The target was a type II toxin-antitoxin system RelE/ParE family toxin from Methanobrevibacter.

Target sequence: MIIKIYASCPNKIRNESQLNAVLQEILGDSIIEWIYEKDFFKSLKKLDKSVLSQLLKKIKQIFLNPDVGKHLSANRKGQQEVYVADSFRLYYSFCKKENRIEFLEFSHKKHQ

Starting minibinder sequence: QRSPLARARAALREILREGKPKDQRAAIRAIARRNPMTLEERASFYFDAADILKENAGKVDPEAIEHFEKLGEEARAVLEKQ

Co-folded model of the target and the binder:
Amino acid sequence: MIIKIYASCPNKIRNESQLNAVLQEILGDSIIEWIYEKDFFKSLKKLDKSVLSQLLKKIKQIFLNPDVGKHLSANRKGQQEVYVADSFRLYYSFCKKENRIEFLEFSHKKHQ
Amino acid sequence: QRSPLARARAALREILREGKPKDQRAAIRAIARRNPMTLEERASFYFDAADILKENAGKVDPEAIEHFEKLGEEARAVLEKQ
Repeated sequence: MIIKIYASCPNKIRNESQLNAVLQEILGDSIIEWIYEKDFFKSLKKLDKSVLSQLLKKIKQIFLNPDVGKHLSANRKGQQEVYVADSFRLYYSFCKKENRIEFLEFSHKKHQ
Repeated sequence: QRSPLARARAALREILREGKPKDQRAAIRAIARRNPMTLEERASFYFDAADILKENAGKVDPEAIEHFEKLGEEARAVLEKQ
């Protein structure tokens, strides 16, 4: 039997093609689909590996259960929030009709 | 303007015309991402993908056929629970 090496977090996200491949690998065979805002992608390019790794683990949790995030109100009604690495927040929305997640924003809490 | 499903189907046909077997699962999934469809429409699209891949069996990865059949069946199962 060949023991497969599980996907590892890259040191850095360099371009959208790489990000798409990483997200597709995390998604696997699920029927959930995903899209992201360009600003989300730009934020990921700036992350060190430690924060990036924790973000990707949280994204995997969201793919397994889109309801995991806190439902927001007011100017973010329809969005959900999860915390990453103590001081970052990931904002996303989930459309049940399309069974589709949109990653909206990832930012440090002090810059909000 | 064509519906998102009609656009996705057109793009699906273009994949096979290009004859690029690099990662047919990822390419077809990307079509679905670019064309926001209801889960019902995506189930139809996934089955269409499996059928078209079968019609071109010599050019395609058999695992891609199975993948889209499974996705179509899973989508249908979720819809039936609603």

Nothing was measured; all structures and binding effects came from computational prediction.

Modelling placed M37I/Y46R far below its parent, the starting binder. Loop residue Met37 had grazed target Glu98, and Tyr46 in helix 3 had hydrogen-bonded to target Glu33. The mutant had no reliable docked structure, so neither substitution could be singled out.

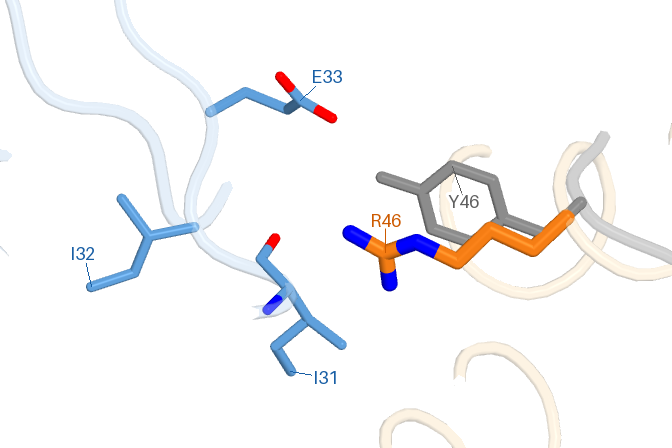
Y46R overlaid on the parent's pose near target Ile31, Ile32 and Glu33, with the old side chain gray, the new one orange and target residues blue. Only one of the repeated predictions is pictured each time, with dashes for its possible hydrogen bonds; the text counts only contacts that most of the models share.

After M37L, predicted affinity was higher, and this mutant became the parent. Leu37 made a backbone hydrogen bond to target Arg100, and binder Arg33 gained a salt bridge to target Glu33, though some nearby packing was lost. Since the bond came from the backbone, leucine may have helped by shaping the loop.

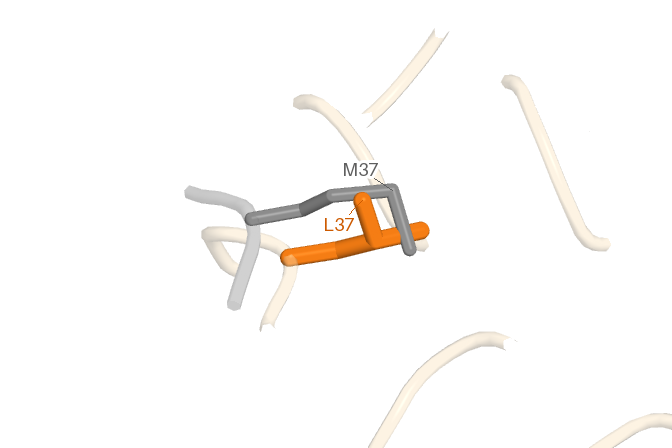
M37L, with the old binder overlaid on the new pose.

R29N/T38K/R42H was predicted to bind far more weakly than the parent. Arg29 in helix 2 had bonded to the target backbone and paired with Glu33. Loop residue Thr38 had rested on target Glu98, and Arg42 in helix 3 had reached both glutamates. No credible pose remained, possibly because two long cations had been removed from an acidic patch.

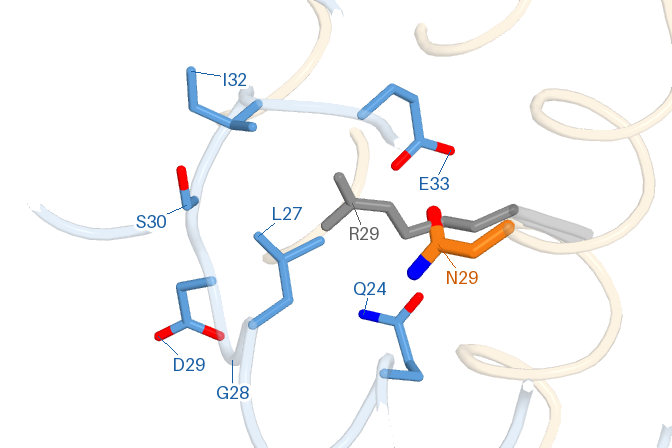
R29N overlaid on the parent's pose near target Ser30, Ile32 and Glu33.

With A26F/P36R, predicted binding went up, and both substitutions were kept. In helix 2, Ala26 had touched only target Gln24, whereas Phe26 covered Asn20, Ala21 and Gln24. Loop position 36 traded a glancing contact with target Arg100 for packing against Ile35. Either larger side chain could have helped by burying more surface.

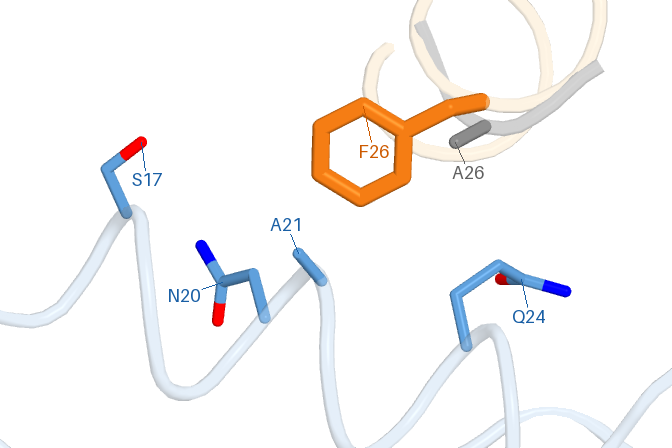
A26F beside target Asn20, Ala21 and Gln24.

The computed affinity of R29N/R36V/A75K trailed the parent's by a wide margin. Arg29 had bonded to the backbone of target Gly28 and Ser30, Arg36 had lain against Ile35, and Ala75 in helix 4 against Ile31. The mutant could not be docked reliably. Asn29 recurred here, but putting lysine against a hydrophobic residue was also a plausible cause.

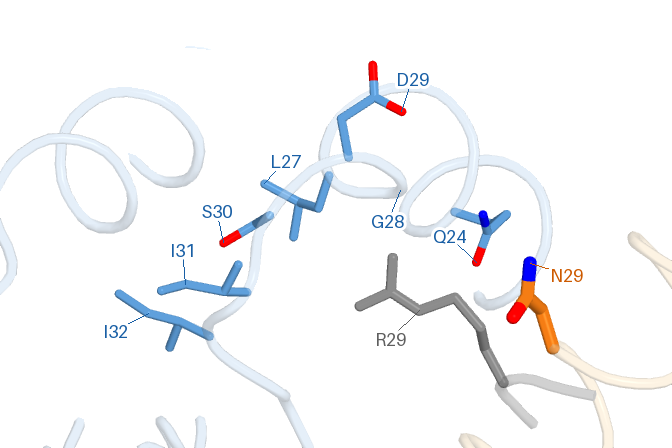
R29N beside target Gly28, Asp29 and Ser30.

R42K/A75Y/Q82E left the modelled hold on the target much looser, with no dependable pose. Arg42 had linked target Glu33 to the Glu98 backbone, and lysine offers fewer hydrogen bonds for such a span. Tyr75 may have crowded target Ile31, while Glu82 lacked the amide donor of the terminal Gln82, which had bonded to the backbone of target Lys96 and Lys97.

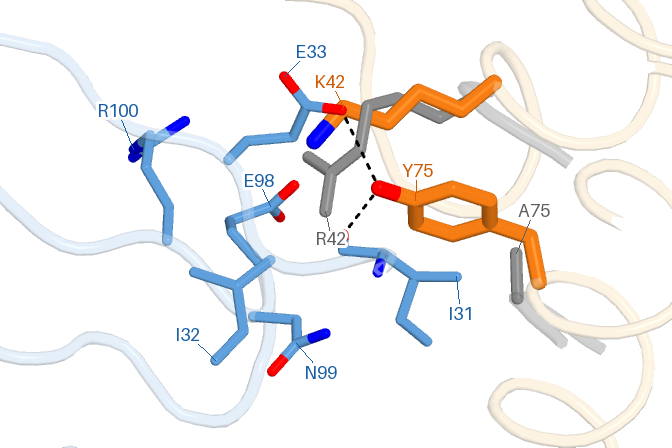
R42K and A75Y near target Ile31, Glu33 and Glu98.

A32M/E74Q came out below the parent in predicted binding. Ala32 in helix 2 had brushed target Glu33, but Met32 found no stable partner. In helix 4, Gln74 kept only a trace of Glu74's packing on target Ile31. Binder Arg36 also left target Ile35, so the extra bulk seemed to bring no useful contact.

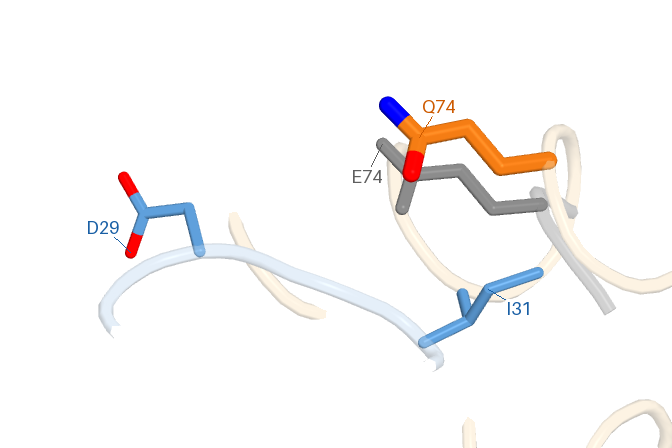
E74Q beside target Asp29 and Ile31.

After A32L/R36P/E74K, predicted affinity was much lower. Leu32 packed against target Glu33, and Lys74 bonded to the Asp29 backbone while staying on Ile31. However, Pro36 lost the Ile35 contact, and binder Arg33 swapped its packing and backbone bond with target Glu33 for a salt bridge. The contacts did not explain the size of the drop.

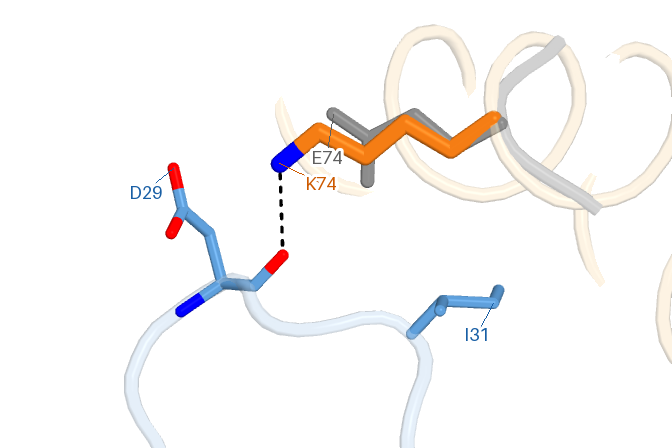
E74K beside target Asp29 and Ile31.

R33Y/Y46W was expected to bind much more weakly and gave no trustworthy pose. Arg33 in helix 2 had lain across target Glu33 and Trp34, and Tyr46 against Ile31. The rigid rings may have fitted poorly, and Tyr33 also removed a positive charge beside the glutamate.

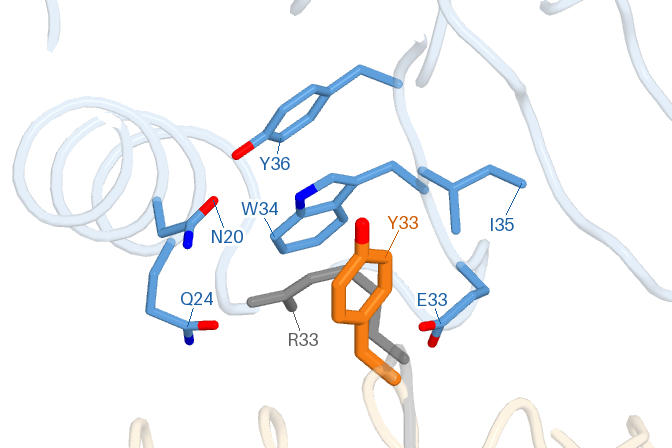
R33Y near target Gln24, Glu33 and Trp34.

With F26N/R33T/Q82M, computed binding fell sharply. Asn26 reached only target Gln24, and Thr33 hydrogen-bonded to Glu33 but no longer covered Trp34. Met82 stayed against target Lys97 without glutamine's backbone bonds. All three positions gave up contacts, so the loss may have been shared.

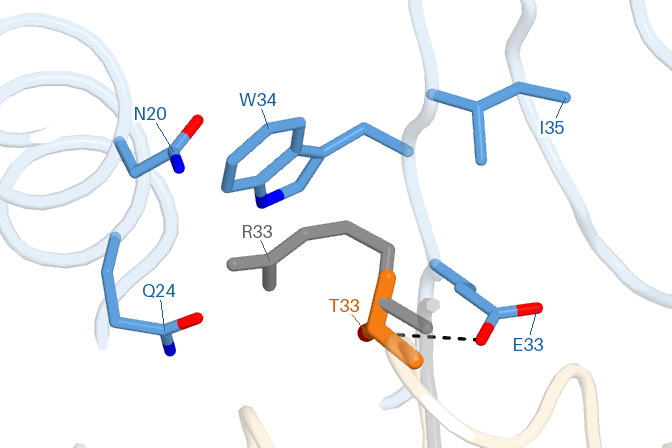
R33T near target Glu33, Trp34 and Ile35.

The predicted affinity of R29M/A32N fell short of the parent's. Met29 exchanged arginine's bonds to the target backbone for packing on Gln24, and Asn32 hydrogen-bonded to target Glu33. Either the lost polar bonds at 29 or the added size at 32 could have been responsible.

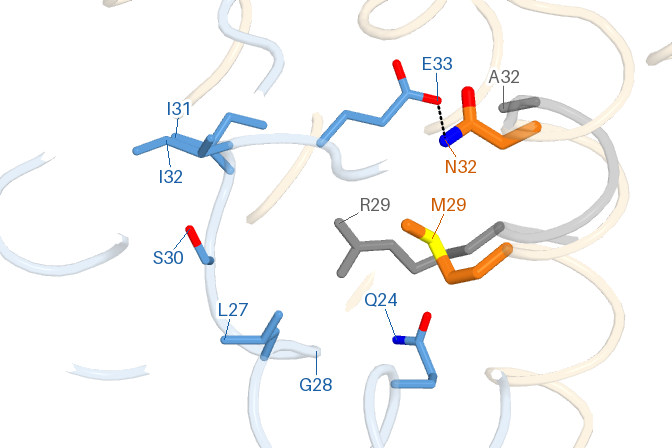
R29M and A32N near target Gln24, Ser30 and Glu33.

R33T/V78D greatly loosened the predicted grip, leaving no reliable pose. Threonine again replaced the long side chain covering target Glu33 and Trp34. Val78 in helix 4 had lightly touched target Ile31 and Asn99, and aspartate there may have been unwelcome so near the isoleucine.

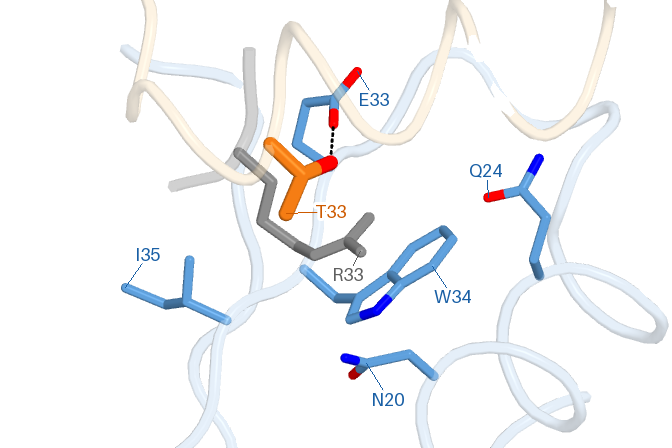
R33T beside target Gln24, Glu33 and Trp34.

Modelling put R29Y/H67S/E74Q above the parent, and all three substitutions were carried forward. Tyr29 gave up arginine's backbone bonds but packed on target Gln24 and Asp29 and hydrogen-bonded to the latter. In helix 4, Ser67 replaced histidine's packing on Asp29 with a hydrogen bond, and Gln74 stayed on Ile31. Binder Lys22 and Phe26 also engaged target Glu25. Better pairing with Asp29 was a plausible explanation, though no substitution was isolated.

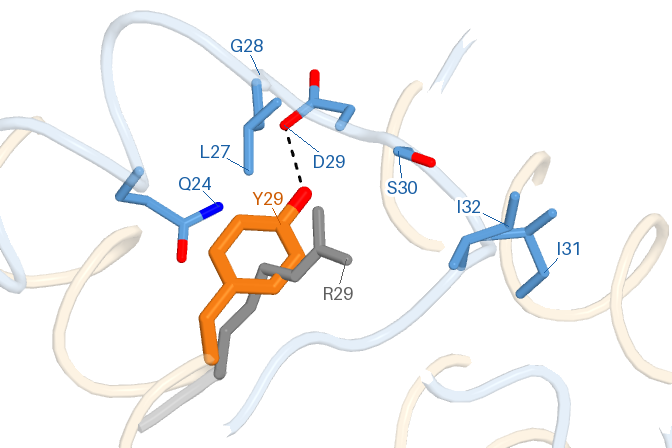
R29Y beside target Gln24, Gly28 and Asp29.

After R33K/R36I/Y46F, expected affinity dropped steeply. Lys33 still packed on target Trp34 and bonded to its backbone, but lost Gln24 and Glu33. Ile36 only skimmed target Arg100, and Phe46 remained on Ile31 without a hydroxyl. The binder's contacts with Glu25 vanished too. Positive charge at 33 was apparently not enough in this combination.

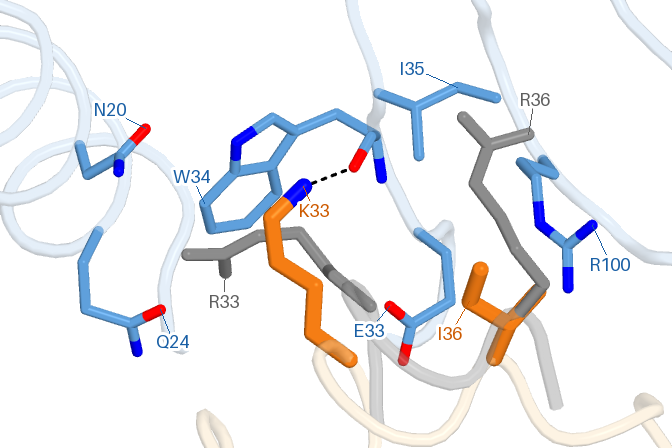
R33K and R36I near target Glu33, Trp34 and Arg100.

F26Y was predicted to bind about as strongly as the parent, which was retained. The ring still covered target Ala21 and Gln24, and a hydrogen bond replaced packing at Glu25. The exchange seemed roughly even, suggesting that the ring mattered more than the hydroxyl.

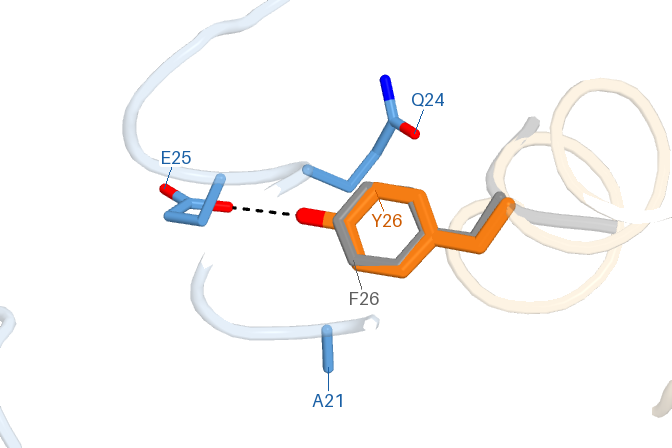
F26Y beside target Ala21, Gln24 and Glu25.

With L37G, modelled binding went far down. The backbone bond to target Arg100 survived, but binder Lys22, Phe26 and Arg33 lost contacts with target Glu25, Ala21 and Glu33, respectively. Together with leucine's advantage over methionine, this suggested that the side chain helped set the loop's shape, which flexible glycine could not maintain.

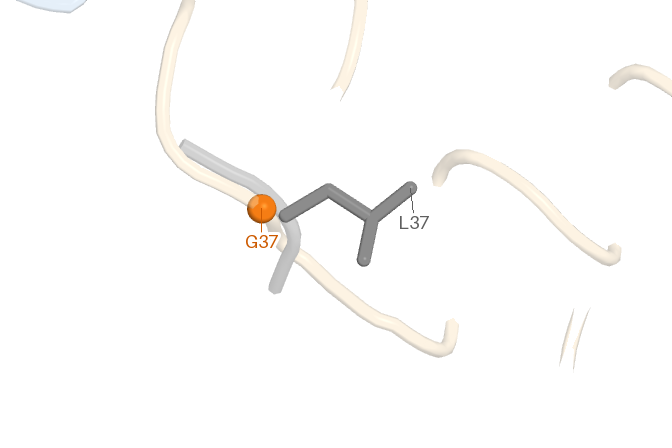
The L37G substitution in close-up.

The computed affinity of A32L trailed that of the parent. Leucine touched target Glu33 no more than alanine had. Despite new contacts elsewhere, binder Lys22 and Phe26 lost target Glu25, and Phe26 also left Ala21. The added bulk may have shifted helix 2, consistent with the poorer predictions for mutants carrying Met32 or Asn32.

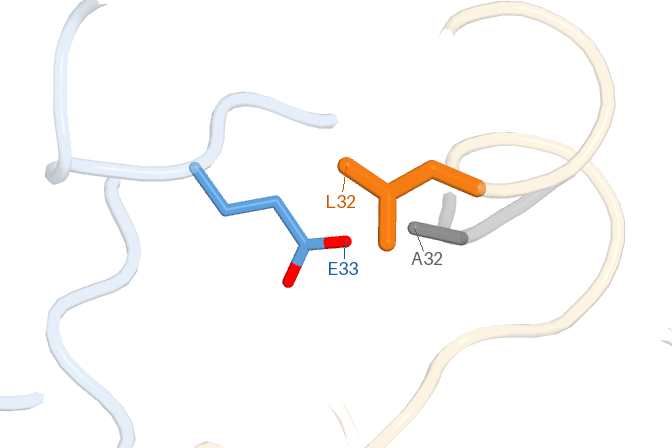
A32L beside target Glu33.

The best design combined A26F/R29Y/P36R/M37L/H67S/E74Q. It had a confidently modelled interface and was predicted to bind far better than the starting binder.

Final sequence: QRSPLARARAALREILREGKPKDQRFAIYAIARRNRLTLEERASFYFDAADILKENAGKVDPEAIESFEKLGEQARAVLEKQ

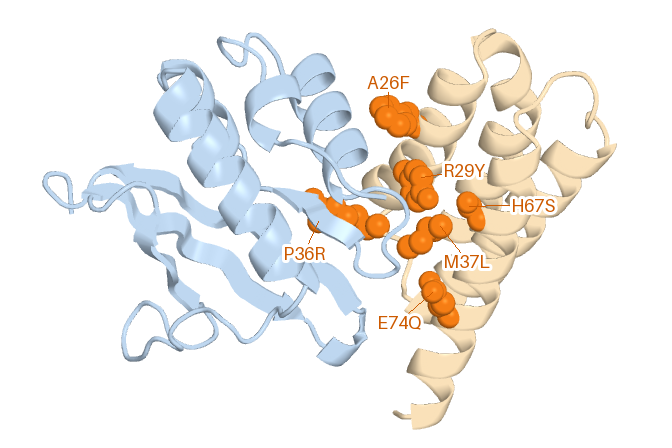
The final complex, with the target pale blue, the binder pale orange and side chains differing from the start as orange spheres.

The predictions favored a binder that met this target's acidic residues with cations and hydrogen-bond donors. Binder Lys22 paired with target Glu25, Arg25 with Asp29, and Arg42 with Glu33, while Tyr29 and Ser67 also bonded to Asp29. Binder Arg33 spanned target Gln24, Glu33 and Trp34, and either phenylalanine or tyrosine at 26 covered Ala21 and Gln24. Target Ile31 sat among the uncharged side chains of binder Tyr46, Leu71, Gln74 and Ala75. Near target residues 96 to 100, the binder supplied backbone bonds from Leu37 and Leu39, and further hydrogen bonds from Arg42 and Gln82.

The clearest preferences, from single substitutions, were for leucine over methionine or glycine at 37 and for alanine over leucine at 32. The predictions also argued against asparagine at 29 and against replacing Arg33, Arg42, Tyr46, Ala75 or Gln82, although those changes were only seen alongside others.